Designing an antibody against a Myxococcales response regulator

How does an antibody grip a surface where oily side chains lie beside charged ones? The target, a two-component response regulator from Myxococcales, presents helices and loops that mix leucine, valine, proline and methionine with arginine and lysine. A binder has to cover nonpolar surface while compensating any polar group it takes out of water.

Target sequence: MTIRKVLLVDDEEDIRTVGHLSLKRVGGWQTVLAASGAEAVALAAAEKPDVILLDVMMPGMDGPTTFGQLRAQEATAHTPIIFMTAKIQKQEVARYLELGAAGVISKPFDPMTLPTEIRKLLPST

Starting antibody Fv: VH: EVQLVQSGAEVKKPGESLKISCKGSGYTSTSLVIGWVRQMPGKGLEWMGMIVLANSYTRYSPSFQGQVTISADKSITTAYLQWSSLKASDTAMYYCARDQFKNMAFFLDPWGQGTLVTVSS VL: DIVMTQTPLSSPVTLGQPASISCRSSQSVQYAPGLNALSWLQQRPGQPPRLLIYKASTRASGVPDRFSGSGAGTDFTLKISRVEAEDVGVYYCMQGKVVPLTFGGGTKVEIK

A model of the two together, with the target as the first chain:
Amino acid sequence: MTIRKVLLVDDEEDIRTVGHLSLKRVGGWQTVLAASGAEAVALAAAEKPDVILLDVMMPGMDGPTTFGQLRAQEATAHTPIIFMTAKIQKQEVARYLELGAAGVISKPFDPMTLPTEIRKLLPST
Amino acid sequence: EVQLVQSGAEVKKPGESLKISCKGSGYTSTSLVIGWVRQMPGKGLEWMGMIVLANSYTRYSPSFQGQVTISADKSITTAYLQWSSLKASDTAMYYCARDQFKNMAFFLDPWGQGTLVTVSS
Amino acid sequence: DIVMTQTPLSSPVTLGQPASISCRSSQSVQYAPGLNALSWLQQRPGQPPRLLIYKASTRASGVPDRFSGSGAGTDFTLKISRVEAEDVGVYYCMQGKVVPLTFGGGTKVEIK
Repeated sequence: MTIRKVLLVDDEEDIRTVGHLSLKRVGGWQTVLAASGAEAVALAAAEKPDVILLDVMMPGMDGPTTFGQLRAQEATAHTPIIFMTAKIQKQEVARYLELGAAGVISKPFDPMTLPTEIRKLLPST
Repeated sequence: EVQLVQSGAEVKKPGESLKISCKGSGYTSTSLVIGWVRQMPGKGLEWMGMIVLANSYTRYSPSFQGQVTISADKSITTAYLQWSSLKASDTAMYYCARDQFKNMAFFLDPWGQGTLVTVSS
Repeated sequence: DIVMTQTPLSSPVTLGQPASISCRSSQSVQYAPGLNALSWLQQRPGQPPRLLIYKASTRASGVPDRFSGSGAGTDFTLKISRVEAEDVGVYYCMQGKVVPLTFGGGTKVEIK
């Protein structure tokens, strides 16, 4: 697949800032930012990103809940979703993959290699 | 503590091919991103492009897209800059530099020692 | 592309006296509040570039405190408080916010 637009979902401003720079400057992608799960659902429908990077731990609507809403929404039902989490224990990663996530990326991430990690998790990248 | 060691100076004729190298040490290839910079004789610095060694992902300056090939061999932590057919106007010093993010900043550090490429008949 | 413009082109300085170099960008290099993707490099005669300052005002490791950077957005300054013989060379500003990375045209510092 060809990636042109990425939605990054994370409630922490520092992570959104660094992720935006990583995805744009290093990855060469358009980047849409969401600060919450609710915002992510709305922006994903409007912006139609090619991949969604979804933080697991967010106040209110967490990552797994947001995932479920994105899958229930016709416009985003097949959009690849990669979870972003500080918890990379085997059972947690397996749980996210069982949900149907395209993969899992650990936090903190390296801004110089984040686009590489995303490409590894997606077909034909 | 990453050191970048470049291949030696080259004297070539127009139309010949060339591949110069930049070897990193002290770090793994999974963390190394290398930028290439040209300095024409008596001129300033021009960013040519970059490569992520872990997967050979490249980005090129529009001015250099299609003019050179940037590649890597991650097994030996080495980036390459390559011409299929050199021109006299390719005569320049070529530097590699590590593109990194640290302390909320992107910067180029360290720099290789440079490879002088001379193309003349 | 962000165009970086340096002045002066040449700065002859008496040993022990200050030098000041200006760098202006065609677009803001600010990527977050208080954070600017602006570096200063030193190139001594016959040597590769060396990082002096990043993030507009942060000295790289091993850089003497006579070098200082200031500015934000589009207007930046490198100062050398007391120029020493080893400071002879060409100084470049560089923006790291947007690909392609771009450099100023350089400022030659020399002892008169």

Every structure and every verdict on binding here comes from computation, not measurement. Residues are numbered sequentially along each chain, without an antibody numbering scheme. Binder residues are marked heavy or light, and the starting design is the first running best.

1. Problem: Is heavy F106D deleterious to predicted binding? Solution: Yes, severely. In the running best, heavy Phe106 of CDR-H3 lies against the target's Leu21, Arg25, Pro111 and Met112. The aspartate design cannot be placed reliably on the target, so its contacts are unknown. A short carboxylate is probably a poor substitute for a broad ring among these mostly nonpolar neighbours, even with an arginine nearby. Phenylalanine stays.

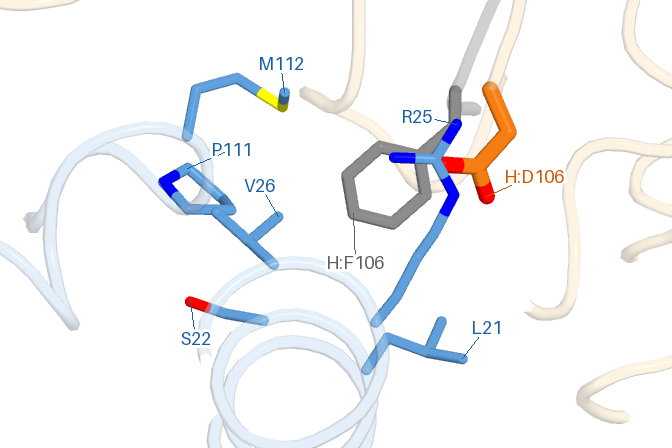
Heavy F106D laid onto the earlier pose, with the old side chain gray, the new one orange, and target residues including Leu21, Arg25, Pro111 and Met112 blue. These views use one predicted model apiece and draw its polar contacts as dashes; the text goes by what most predictions agree on, which may be fewer bonds.

2. Problem: Does the heavy R59S design outperform the running best at binding? Solution: No, it is predicted to underperform by a wide margin. Heavy Arg59, in CDR-H2, hydrogen-bonds to the backbone of target Lys24 and Arg25. With serine, no dependable bound arrangement emerges. Serine can also donate a hydrogen bond, but is presumably too short to reach that backbone. The replacement is dropped.

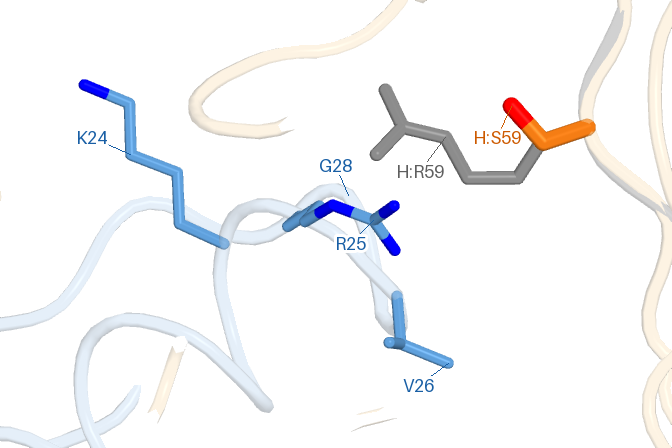
Heavy R59S laid onto the earlier pose, near target Lys24, Arg25, Val26 and Gly28.

3. Problem: How is the computed favourability of binding affected by heavy F106E? Solution: It goes down sharply. The CDR-H3 ring that covered target Leu21, Arg25, Pro111 and Met112 is gone, and the binding geometry becomes uncertain. Glutamate reaches one carbon farther than aspartate without rescuing the design, which suggests that aspartate's shortness was not the only difficulty. The running best is unchanged.

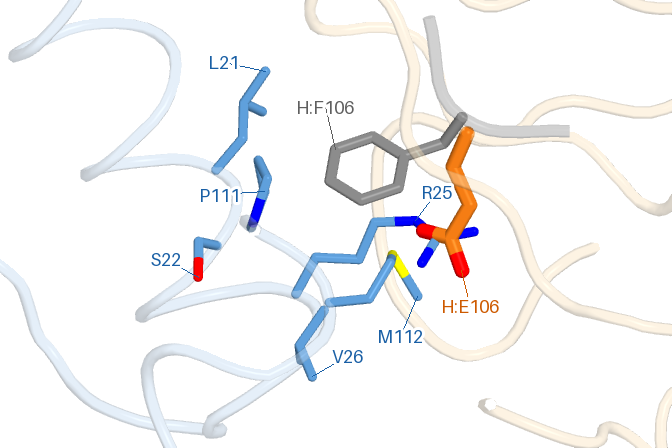
Heavy F106E superimposed on the earlier pose, with target Leu21, Arg25, Pro111 and Met112.

4. Problem: May I ask whether heavy F106M is bad news for binding? Solution: Yes, the prediction is very bad news. Methionine is uncharged and hydrophobic, yet it too yields no trustworthy complex. Unwanted charge therefore cannot explain all three replacements. Their shared loss is the flat, rigid ring, whose shape probably suits the surface between target Leu21 and Met112. Heavy Phe106 is retained.

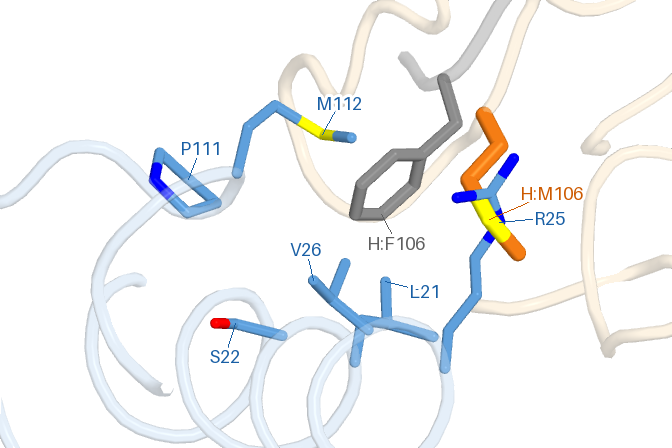
Heavy F106M laid onto the earlier pose, among target Leu21, Arg25, Pro111 and Met112.

5. Problem: Is heavy N55W deleterious to binding of the target? Solution: Yes, it is predicted to be highly deleterious. Heavy Asn55, in CDR-H2, rests against target Thr116 and hydrogen-bonds to it. The tryptophan design has no reliable placement to inspect, but a bulky indole may not fit where a small amide meets the helix. The starting design remains the running best.

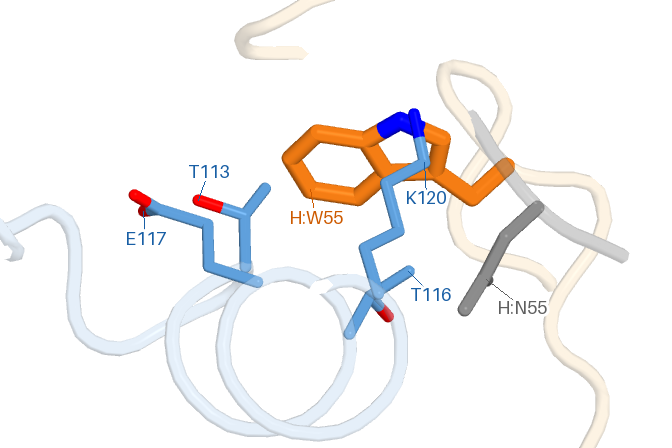
Heavy N55W with target Thr113, Thr116, Glu117 and Lys120.

6. Problem: Does the light G96L design outperform the running best in modelled binding? Solution: Yes, it outperforms. Light Gly96, in CDR-L3, hydrogen-bonds through its backbone to target Arg25. Leucine keeps that bond and adds no contact, while heavy Tyr57 loses a hydrogen bond to target Arg119. The contacts do not explain the gain, though leucine might steady the loop by limiting its flexibility. This design becomes the running best.

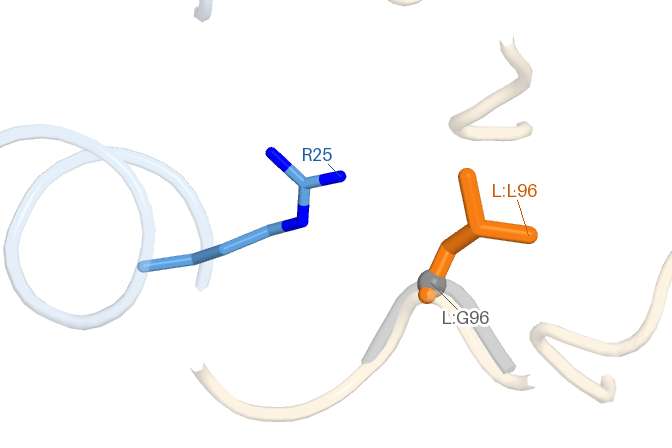
Light G96L beside target Arg25.

7. Problem: How does light L101F affect the predicted favourability of binding? Solution: It goes down a long way. Light Leu101, in CDR-L3, sits against target Arg25, and so does the phenylalanine, so the contacts alone give no reason. Possibly the larger, stiffer ring crowds an arginine that several binder residues already surround. Leucine is kept.

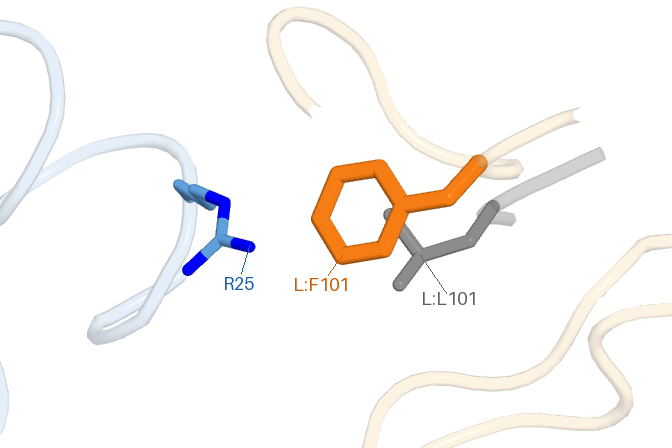
Light L101F beside target Arg25.

8. Problem: Is heavy Y57E bad news for the binder's expected affinity? Solution: No, it is neither good nor bad. Heavy Tyr57, in CDR-H2, hydrogen-bonds to the backbone of target Gly27 and leans on both Gly27 and Arg119. Glutamate gives up the glycine contacts but still touches the arginine, now forming a salt bridge with it. The gain and loss appear to roughly cancel, and the running best keeps tyrosine.

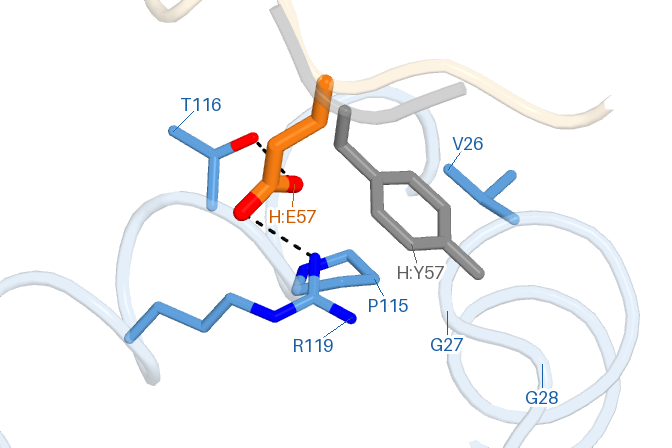
Heavy Y57E with target residues including Gly27, Thr116 and Arg119.

9. Problem: Is heavy N55D deleterious to predicted binding? Solution: No, it is strongly advantageous. In the running best, heavy Asn55 touches target Thr116 but lacks the hydrogen bond seen at the start. Aspartate keeps the contact, makes that bond and adds a salt bridge to target Arg119. Unlike tryptophan, it is about the size of asparagine, so it likely supplies a complementary charge without disturbing the fit. The replacement is carried forward with light G96L.

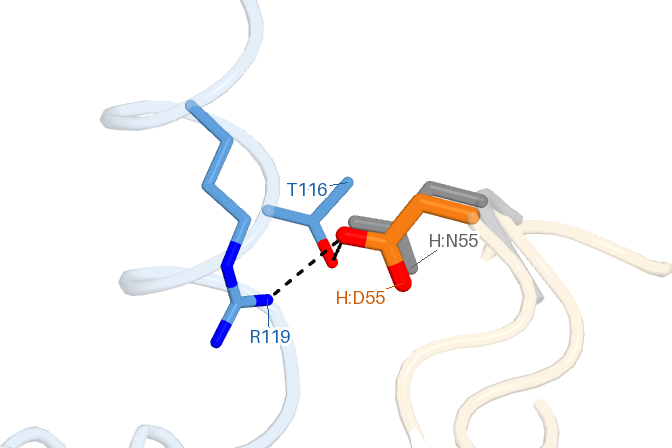
Heavy N55D with target Thr116 and Arg119.

10. Problem: Does the heavy F101D design outperform the running best at binding? Solution: No, it is computed to underperform. Heavy Phe101, in CDR-H3, covers target Val18, Pro111 and Met112, and aspartate reaches only the last two. Elsewhere, heavy Met104 gains contact with target Asp14 and Thr17, and light Tyr31 also meets that threonine. These additions apparently fail to repay the cost of swapping a ring for a charge on nonpolar surface. Phenylalanine stays.

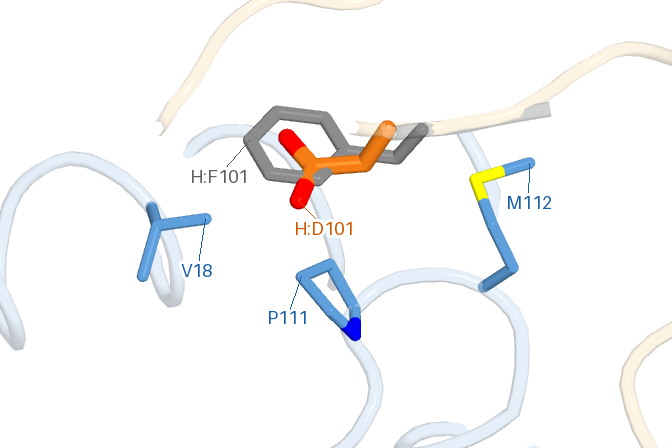
Heavy F101D with target Val18, Pro111 and Met112.

11. Problem: How is the modelled favourability of binding affected by heavy D99S? Solution: It falls steeply. Heavy Asp99, in CDR-H3, forms a salt bridge with target Arg25 and touches target Met112, whereas serine offers only a hydrogen bond to the arginine. Heavy Phe101 newly reaches target Leu21, and heavy Met104 and light Tyr31 reach target Thr17, without making up the difference. An arginine so surrounded by the binder probably needs a countercharge. Aspartate is retained.

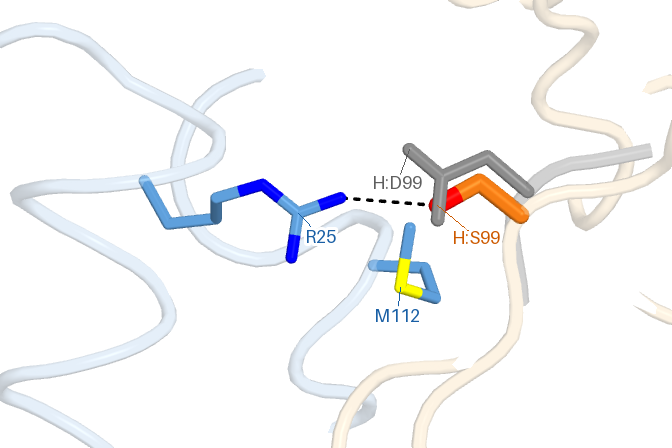
Heavy D99S with target Arg25 and Met112.

12. Problem: If you don't mind my asking, is light K97L bad news for binding? Solution: No, the prediction is good news. Light Lys97, in CDR-L3, only grazes target Arg25. Leucine brushes both that arginine and target Leu21, against which heavy Phe101 now also settles. Such faint contacts leave the cause uncertain, but removing a positive charge near an arginine and adding nonpolar surface could both help. This design is the new running best.

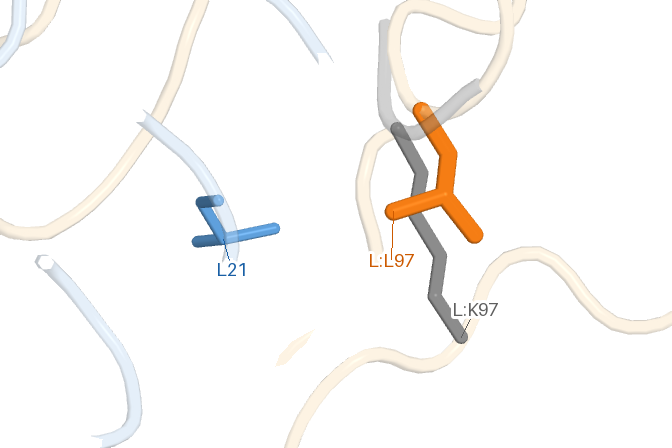
Light K97L near target Leu21.

13. Problem: Is light V98E deleterious to binding of the target? Solution: No, it is predicted to be about neutral. Light Val98, in CDR-L3, has no consistent contact with the target, while glutamate forms a salt bridge with target Lys24. The pair may lie at the rim of the interface, where water competes for both charges and leaves little net benefit. The replacement is not kept.

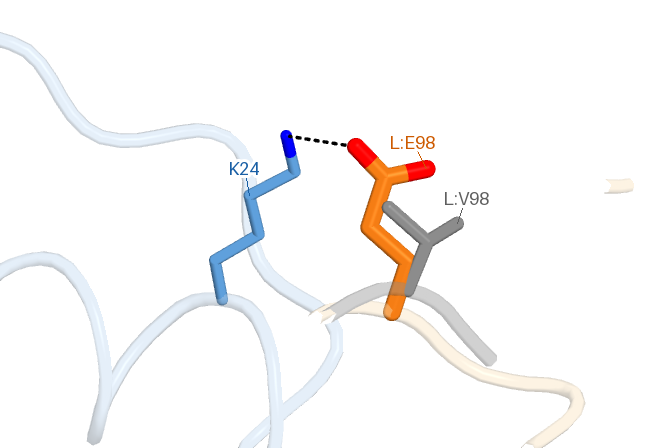
Light V98E near target Lys24.

14. Problem: Does the heavy V33L design outperform the running best in predicted binding? Solution: No, it underperforms. Heavy Val33, in CDR-H1, touches target Met112, and leucine keeps that contact while extending to target Val26. The added contact does not account for the decline. Perhaps the longer side chain strains packing that the compact valine allows. Valine stays.

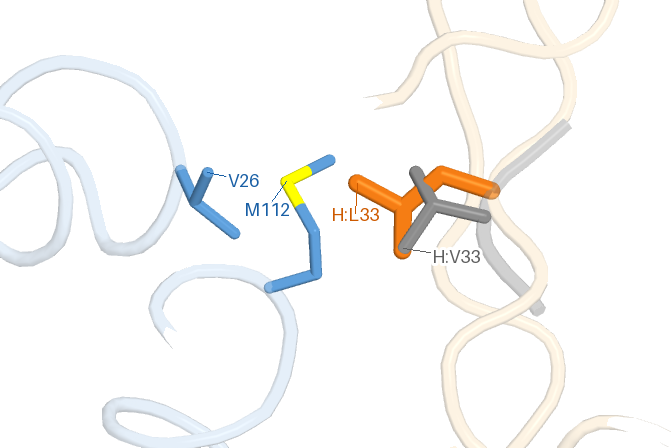
Heavy V33L with target Val26 and Met112.

The best design overall carries light G96L, heavy N55D and light K97L. It is predicted to bind far better than the start, and its interface is modelled with confidence.

Final sequence: VH: EVQLVQSGAEVKKPGESLKISCKGSGYTSTSLVIGWVRQMPGKGLEWMGMIVLADSYTRYSPSFQGQVTISADKSITTAYLQWSSLKASDTAMYYCARDQFKNMAFFLDPWGQGTLVTVSS VL: DIVMTQTPLSSPVTLGQPASISCRSSQSVQYAPGLNALSWLQQRPGQPPRLLIYKASTRASGVPDRFSGSGAGTDFTLKISRVEAEDVGVYYCMQLLVVPLTFGGGTKVEIK

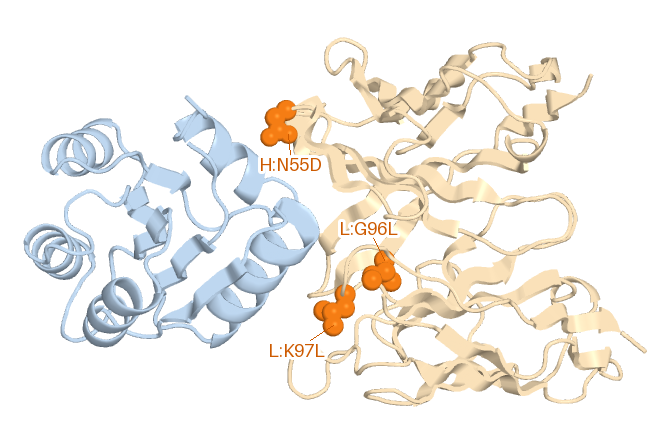
The final complex, with the target pale blue, the binder pale orange, and the side chains of light G96L, heavy N55D and light K97L as orange spheres.

On the target's nonpolar patch of Val18, Leu21, Val26, Pro111 and Met112, the predictions favor aromatic rings at heavy 101 and especially heavy 106, with a compact valine at heavy 33. Heavy Met104 and light Tyr31 also cover this patch, though neither was varied.

Around target Arg25, they favor an aspartate at heavy 99, leucines at light 96, 97 and 101, and the long arginine at heavy 59 that reaches the target's backbone. Beside target Thr116 and Arg119, they favor a small acid at heavy 55, while heavy 57 accepted either tyrosine or glutamate when tested before that acid was present.

The predictions disfavor acids in place of the rings, methionine at heavy 106, serine in place of the charged residues at heavy 59 and 99, and extra bulk at heavy 33, heavy 55 or light 101. A new salt bridge alone is no guarantee of better predicted binding: the one that accompanies a large gain here comes from a replacement that preserves the side chain's size and its existing contact.